Designing an antibody Fv against a Burkholderia TfoX N-terminal domain-containing protein

The target is a TfoX N-terminal domain-containing protein from Burkholderia: MSWQAEKAHGEEIAYRLAPLGKVEVARFFSGAAMRLDGVMFGFMSRGSLFLRVDDVNRPAFVAAGMGPFSYERPTRTVALEGYYETPADVLEDAGALFDWCRGAYRAALLAGVPKRKAKAVVKPASKPASKRTAKPVAKPAAKSPPKRNKI

The starting heavy and light chains, each numbered sequentially, are: VH: QVQLVQSGPEVKKPGASVKVSCKASGYTFTDYYISWVRQAPGQGLEWLGWIVDTLRMTNYAQKFQGRVTMTTDTSTSTASMELRSLRSDDTAVYYCARGPLFIEQLENLKNGDEANPWGQGTLVTVSS VL: DIQMTQSPVSLSASVGDRVTITCRASQSIYDELNWYQQKPGRAPKLLIYYATKLVTGGPSRFSGRGSETEFSLTISSLQPEDFATYYCQQNDGWSHTFGQGTKLEIK

Folding the sequences together gives this model.
């Protein structure tokens, strides 16, 4: 997935998030980070927005049938449990997008306040597989650029 | 000045574990990621994984998944890498290196030596 | 995993020569490629990031080109300090695979 494609999509979302504040789109590894006041609350990858979650906001993502950012390895799918895919209907609704991004921003702020050693990865071999096998997600890499409706 | 100082050399037997530490100074530890790379004698560079403390994220090379654990301690600005179930072909120099989270961290540098600082390396020898 | 193949494996050249080292990815990595220089007994040093961008203060005789699957590092006029081993590294996605290296030796 090209940085230029991810940047363009992120900027479109940042424009729609103006009520939240000045959201910056920054190059982050091979994707585009969404930052507010220097704090990354999500990132663009494979045409989707992945938002920071914690125990407070994760249930809404799960209820919408969304899962964590994942990629394929030859032996298994690896998941990053701190970031969940945003439902398409949330992306299309300005009010919902604002609420979910505000929740992600809160989660990102709280993640920067250490209380004990950070947890980096959920154990992949022993994770109950109901969500992951139900979504063994063949998204090892982005297949197509995000849709862009204007320039 | 930016520095990454690693723990001293280790000699281990097959089946043991090793933990290599990397203490960072001269920059805000949480603004960058730490990558771990090894080099066996006479061989090329091999990436083991990275850790991003502020995002609570790690990613390990497939070859090491299940055998490696990377951690950070923000209060001491220290990254650590533990490799378990050692084999003789794990004999190598292990490096930590700092990488940028954002491209502007490379574009705004006054001193290019701070673009990608590496530790001095830690020799780990695994022999019977 | 993305395989990175460097060519040549080794190269002999004289001071003042123009040399080019190539790196091929097994799938598109766009511009997500770094070049490193390593001298014996030393840690590698970053020269080029994002395929074409020279690290601040790096020697202008080094340049990177390419995108997608084909990349090259060119040294326009070799200096004595340039004899080293050079590595490409992809960082597309979440893994950061290195090429096998190209040793540049004095002729």
């Amino acid at each position: 997935m090209s940085w230029q494609a991810e940047k363009a999509h992120g900027e479109e979302i940042a424009y729609r998030l103006a009520p939240l504040g000045k959201v910056e789109v920054a190059r982050f590894f091979s994707g585009a980070a969404m930052r507010l006041d220097g704090v990354m609350f999500g990132f663009m990858s494979r045409g989707s927005l992945f938002l920071r979650v914690d125990d407070v906001n994760r249930p809404a993502f799960v209820a919408a049938g969304m899962g964590p950012f994942s990629y394929e390895r030859p032996t298994r799918t690896v998941a990053l449990e701190g970031y969940y895919e945003t439902p398409a209907d949330v992306l299309e609704d300005a009010g919902a997008l604002f609420d979910w991004c505000r929740g992600a921003y809160r989660a990102a702020l709280l993640a920067g306040v250490p209380k004990r050693k950070a947890k980096a990865v959920v154990k992949p071999a022993s994770k109950p597989a109901s969500k992951r096998t139900a979504k063994p997600v063949a998204k090892p890499a982005a297949k197509s650029p995000p849709k862009r409706n204007k320039i | 000045q930016v520095q990454l100082v690693q723990s001293g050399p280790e000699v281990k037997k097959p089946g043991a574990s090793v933990k290599v530490s990397c203490k960072a100074s001269g920059y805000t530890f949480t603004d960058y990621y730490i990558s771990w790379v090894r080099q066996a004698p006479g061989q090329g560079l091999e990436w083991l994984g990275w850790i991003v403390d502020t995002l609570r994220m790690t990613n390990y090379a497939q070859k090491f998944q299940g055998r490696v654990t990377m951690t950070t301690d923000t209060s001491t600005s220290t990254a650590s890498m533990e490799l378990r179930s050692l084999r003789s072909d794990d004999t190598a120099v292990y490096y930590c290196a700092r990488g940028p989270l954002f491209i502007e961290q490379l574009e705004n540098l006054k001193n290019g030596d701070e673009a990608n600082p590496w530790g001095q390396g830690t020799l780990v020898t695994v022999s019977s | 995993d993305i395989q990175m193949t460097q060519s040549p494996v080794s190269l002999s050249a004289s001071v003042g020569d123009r040399v080019t080292i190539t790196c091929r990815a097994s799938q598109s990595i766009y511009d997500e490629l770094n070049w490193y220089q390593q001298k014996p007994g030393r840690a590698p040093k970053l020269l080029i990031y994002y395929a074409t961008k020279l690290v601040t203060g790096g020697p202008s005789r080094f340049s990177g080109r390419g995108s997608e699957t084909e990349f090259s590092l060119t040294i326009s006029s070799l200096q004595p300090e340039d004899f080293a081993t050079y590595y490409c590294q992809q960082n597309d996605g979440w893994s950061h695979t290195f090429g096998q290296g190209t040793k540049l030796e004095i002729k």

All structures and outcomes here come from computational prediction, not from measurement.

1. Say whether heavy Asn59Thr/Leu101Arg raises predicted binding. It doesn't; it lowers it. The swaps sit in CDR-H2 and CDR-H3, but neither version docks reliably, so contacts cannot explain the drop. The starting design remains the current lead.

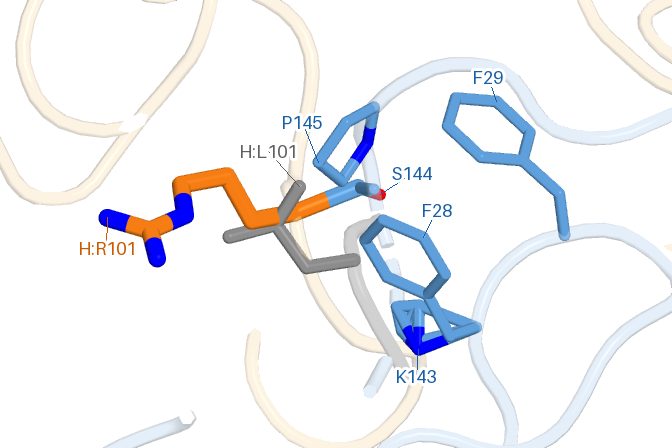
Heavy Leu101Arg, with the old side chain gray, the new one orange and target residues, including Phe28 and Phe29, blue. Here and below, any dashes link polar atoms that lie close in one sampled model; the discussion ignores those that don't recur across predictions.

2. Does heavy Arg56Leu/Glu104Leu strengthen the modelled hold on the target? No, it weakens it. Leucines replace charged residues in CDR-H2 and CDR-H3, but the pose is still too uncertain to suggest a cause.

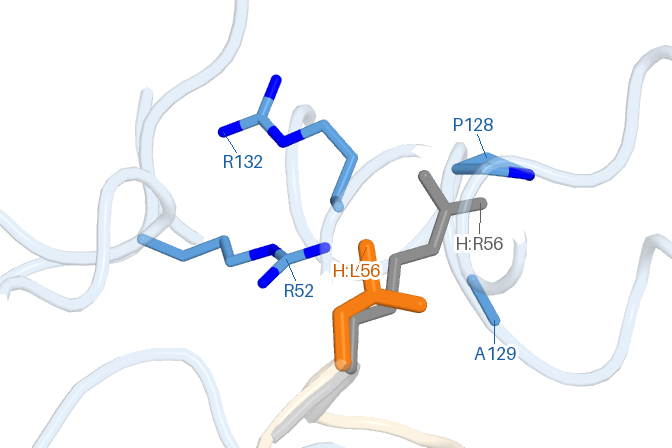
Heavy Arg56Leu near target Arg52 and Arg132, with the old binder laid onto the new pose.

3. Explain briefly how heavy Glu104Asp/light Trp94Phe changes predicted binding. It boosts it, and the variant becomes the current lead. A credible pose emerges: heavy Asp104 in CDR-H3 forms a salt bridge with target Arg35, and light Phe94 in CDR-L3 rests against target Tyr71 and Ile151. Each swap keeps its chemistry in a smaller side chain, and either may improve the fit.

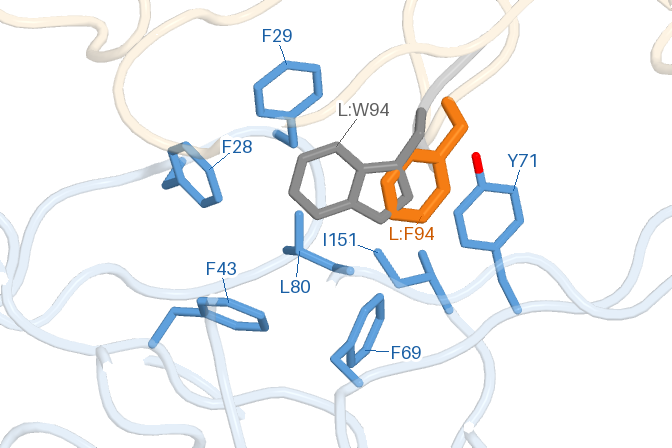
Light Trp94Phe among target Phe28, Phe29, Phe69, Tyr71 and Ile151.

4. Any predicted binding penalty from heavy Ile103Glu/light Asp92Met? None; it's a bonus, and both swaps carry forward. Heavy Glu103 keeps isoleucine's packing against target Arg27 and adds a backbone-to-backbone hydrogen bond with it; an acid plausibly suits that positive neighbor. Light residue 92 loses its faint contact with target Ser30, but the pose shifts and light Gly93 gains a backbone hydrogen bond there.

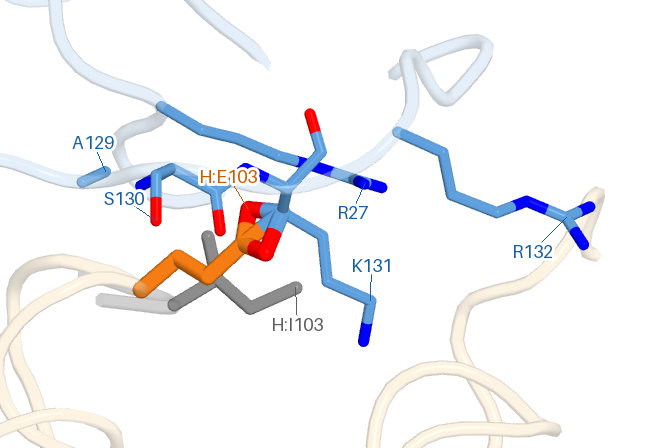
Heavy Ile103Glu with target Arg27, Lys131 and Arg132.

5. Does light Asp31Trp reduce predicted binding? Yes, sharply. Light Asp31 in CDR-L1 forms a salt bridge with target Arg27, and with tryptophan there the antibody has no dependable placement. The lost charge, the added bulk or both are likely responsible.

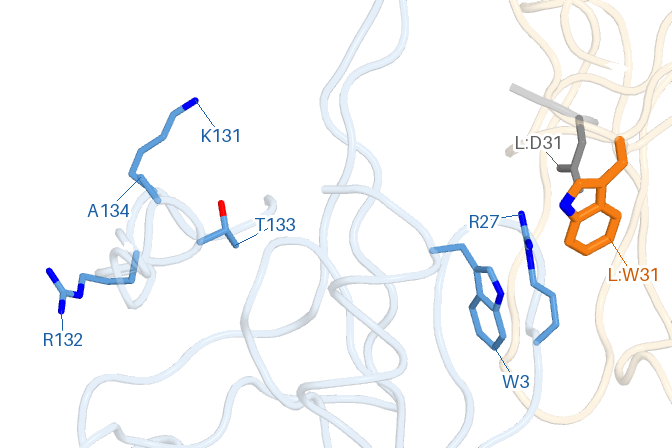
Light Asp31Trp with target Trp3 and Arg27.

6. Say whether heavy Thr58Lys raises computed binding. It does, and lysine joins the current lead. The pose shifts, yet this CDR-H2 residue only grazes target Tyr71 before and after, so its contacts leave the gain unexplained.

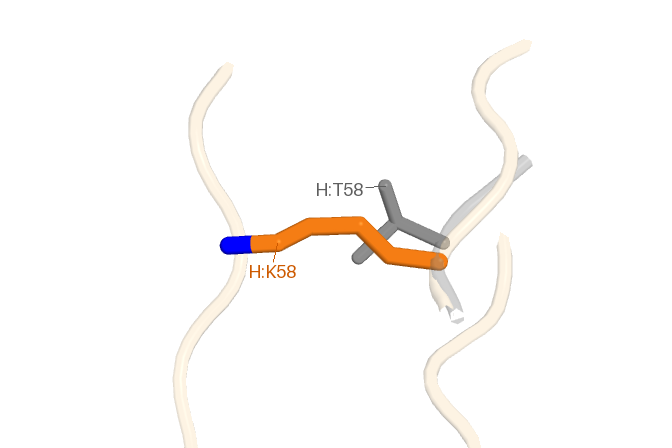
Heavy Thr58Lys, with no target residue close enough to draw.

7. Does light Tyr30Phe/His96Phe strengthen the predicted grip on the target? Yes, and both swaps are kept. Light residue 30 now touches target Met1 as well as Ser2. Light Phe96 lies against target Phe29 as histidine does, and its less polar ring may suit that partner better. The pose also moves, parting heavy Leu101 from target Phe29 and bringing heavy Arg56 near the like-charged target Arg52, so the source of the gain is uncertain.

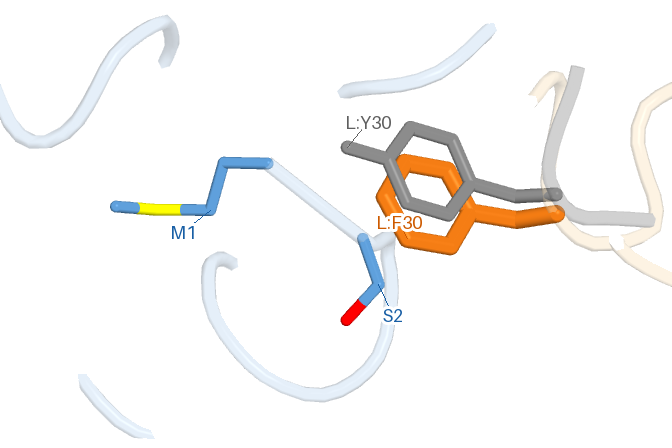
Light Tyr30Phe beside target Met1 and Ser2.

8. Explain how heavy Asp31Gly/Thr54Phe changes modelled binding. It erodes it. Heavy Thr54 has a backbone hydrogen bond with target Arg52 and packs against Gly112, whereas phenylalanine merely brushes target Arg52 and Ala111. Heavy residue 31 in CDR-H1 makes no lasting contact either way, so the lost bond is the likelier cause. Heavy Asp104 moves away from the like-charged target Glu24, apparently without making up the loss.

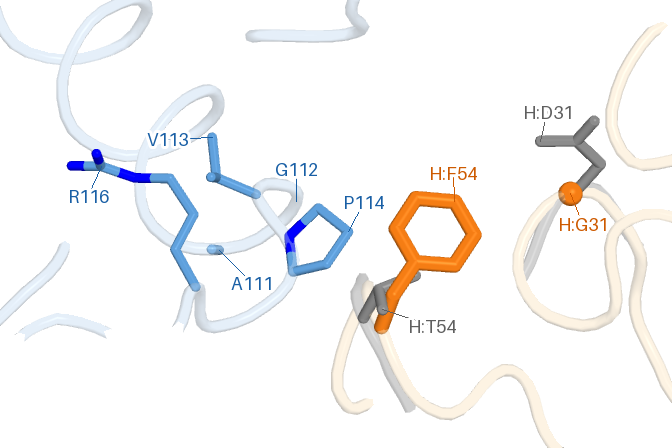
Heavy Asp31Gly/Thr54Phe with target Ala111, Gly112 and Arg116.

9. Any computed binding penalty from light Phe30Tyr/Asn91Ser? None; it's a gain, and the pair enters the current lead. The restored light Tyr30 still meets target Met1 and Ser2. Light Ser91 just reaches target Ser30, where asparagine has no steady contact. Heavy Lys58 also gains a backbone hydrogen bond with target Tyr71, so the benefit may be indirect.

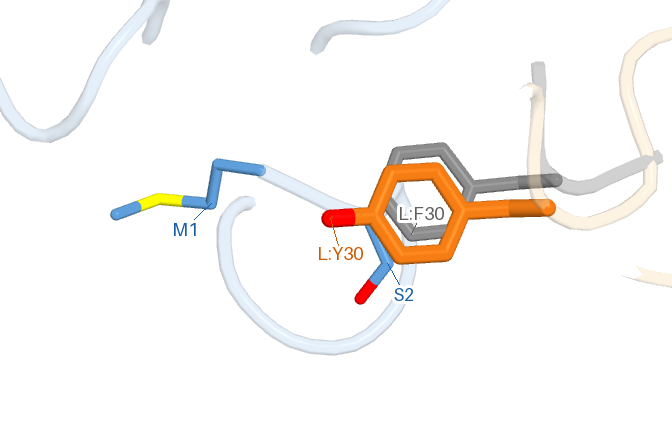
Light Phe30Tyr beside target Met1 and Ser2.

10. Does heavy Thr54Arg/Asn59Gly reduce expected binding? Yes, it does. Heavy Arg54 keeps the backbone bond with target Arg52. Heavy Asn59, however, packs against target Tyr71 and hydrogen-bonds to Arg73, while glycine only skims target Val78. As the pose shifts, heavy Arg56, Met57 and Lys58 lose their respective charge proximity, packing and bond with target Arg52, Phe43 and Tyr71. Removing the asparagine side chain may unseat CDR-H2.

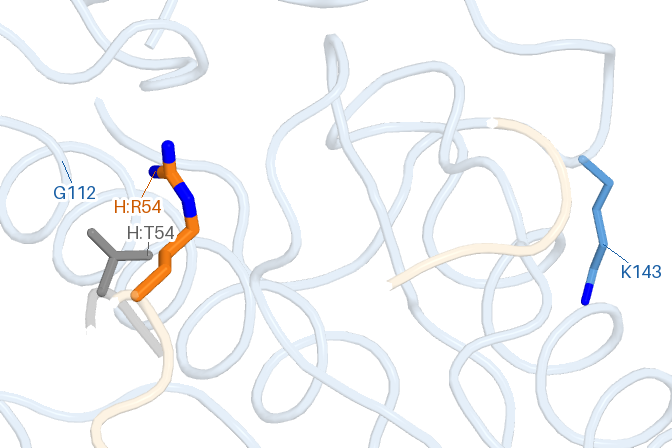
Heavy Thr54Arg with target Gly112 and Lys143.

11. Say whether heavy Leu109Val/light Met92Asp raises predicted binding. It doesn't; binding falls. Heavy residue 109 in CDR-H3 has no steady contact in either form. In the current lead, light Met92 packs against target Ser30, which the shorter, charged aspartate hardly reaches. The shifted pose gives heavy Asn59 a hydrogen bond to target Tyr71 but removes that of heavy Lys58. Lost packing may contribute, though this step isolates neither swap.

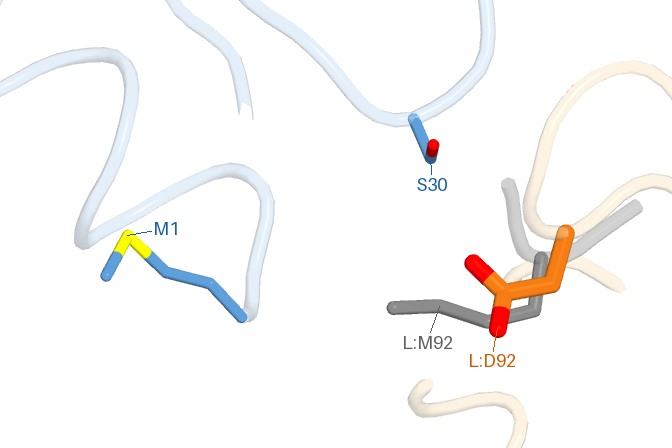
Light Met92Asp with target Met1 and Ser30.

12. Does light Tyr30Val/Phe94Lys strengthen the modelled hold on the target? No, it gets far weaker, and no reliable pose remains. In the current lead, light Tyr30 meets target Met1 and Ser2, and light Phe94 nestles among target Phe28, Phe29, Phe69 and Tyr71. Putting a charge into that aromatic cluster is probably costly, although the valine may share the blame.

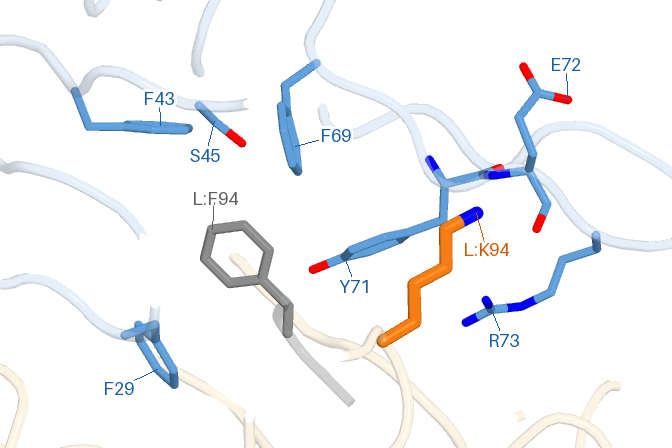
Light Phe94Lys laid onto the earlier design's pose, near target Phe29, Phe69 and Tyr71.

13. Explain briefly how heavy Leu55Pro/light Tyr30Phe changes predicted binding. It erodes it severely. Heavy Leu55 lies against target Phe28 and Met40; proline keeps Met40 but trades Phe28 for Tyr83. The pose shifts, and target Arg52 loses both its bond with heavy Thr54 and its packing with heavy Arg56. Light Phe30 keeps its contacts and is tolerated in step 7, which points to proline distorting CDR-H2.

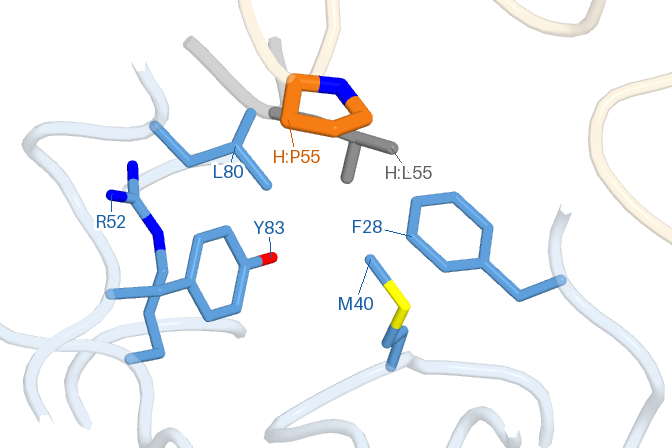
Heavy Leu55Pro among target Phe28, Met40, Arg52 and Tyr83.

14. Any predicted binding penalty from heavy Thr28Tyr/Glu103Gln? Yes, a penalty. Heavy residue 28 in CDR-H1 has no stable contact before or after. Heavy Gln103 retains the backbone bond and packing with target Arg27, suggesting that glutamate's charge matters. The pose also changes, however: heavy Leu101 gains target Phe29, and heavy Lys58 loses its bond with target Tyr71.

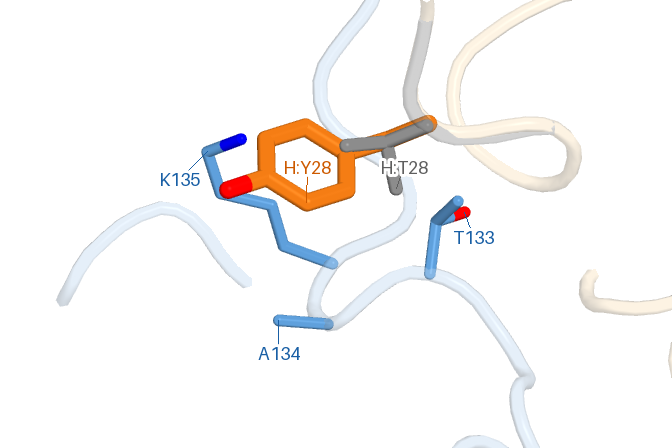
Heavy Thr28Tyr near target Thr133, Ala134 and Lys135, with the old binder laid onto the new pose.

15. Does heavy Arg56Leu reduce computed binding? No, binding holds about level, and the current lead keeps arginine. Leucine removes a positive charge near target Arg52 and Arg58 and still packs against Arg52 and Gly82, but loses target Glu81. Heavy Phe102 picks up target Ala26. The relief from repulsion and the lost contact may roughly cancel.

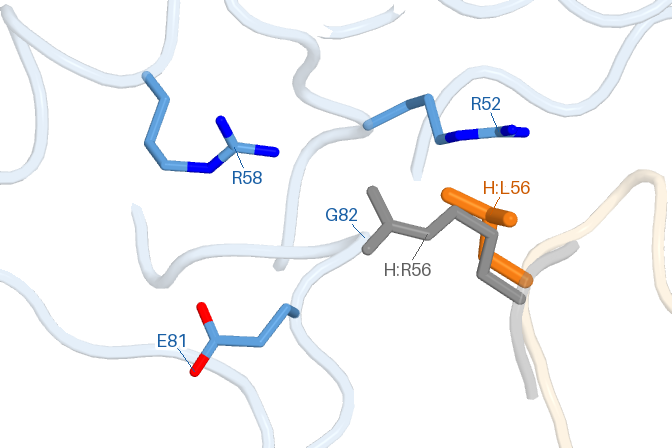
Heavy Arg56Leu with target Arg52, Arg58, Glu81 and Gly82.

16. Say whether light Tyr30Ser/Ser91Gly raises predicted binding. It doesn't; binding is essentially flat, and neither swap is kept. Light Ser30 exchanges packing against target Met1 and Ser2 for glancing contact with Ser2 and Gln4, while light residue 91 grazes target Ser30 either way. Neither side chain appears essential.

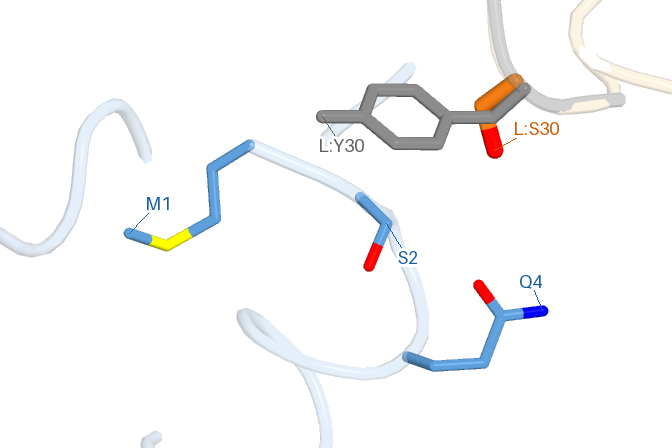
Light Tyr30Ser with target Met1, Ser2 and Gln4.

The best design overall comes from step 9 and is predicted to bind far better than the start, with a confidently modelled interface. It carries heavy Thr58Lys/Ile103Glu/Glu104Asp and light Asn91Ser/Asp92Met/Trp94Phe/His96Phe: VH: QVQLVQSGPEVKKPGASVKVSCKASGYTFTDYYISWVRQAPGQGLEWLGWIVDTLRMKNYAQKFQGRVTMTTDTSTSTASMELRSLRSDDTAVYYCARGPLFEDQLENLKNGDEANPWGQGTLVTVSS VL: DIQMTQSPVSLSASVGDRVTITCRASQSIYDELNWYQQKPGRAPKLLIYYATKLVTGGPSRFSGRGSETEFSLTISSLQPEDFATYYCQQSMGFSFTFGQGTKLEIK

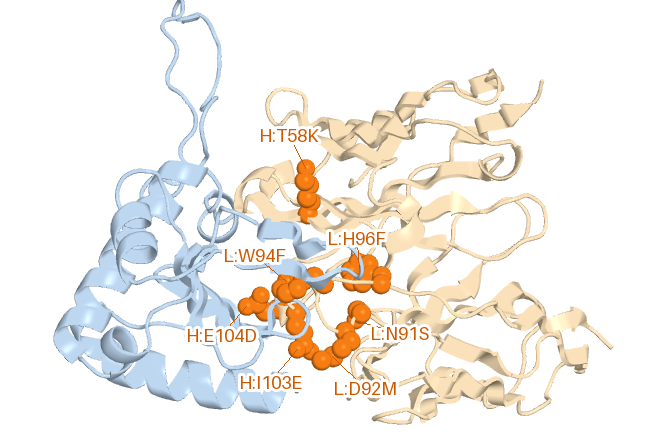
The final complex, with the target pale blue, the binder pale orange and side chains that differ from the start as orange spheres.

Against this target, the predictions favor nonpolar and aromatic side chains around target Phe28 and Phe29. Light Phe94 and Phe96 and heavy Tyr33, Trp50, Leu55, Met57, Leu101 and Phe102 cover that patch. They also favor acids at the nearby arginines: light Asp31, light Glu32 and heavy Glu103 at target Arg27, and heavy Asp104 at target Arg35. Hydrogen bonds add support, linking heavy Thr54, Lys58 and Asn59 to target Arg52, Tyr71 and Arg73 respectively, while light Met92 and Gly93 hold target Ser30.

The predictions argue most strongly against a bulky neutral residue at light 31 and, judging from paired swaps, a charge at light 94 or proline at heavy 55. Large residues at heavy 54 and replacements for heavy Asn59 appear only in poorer variants, though never alone. Heavy 56 and light 30 and 91 seem to leave more room for variation.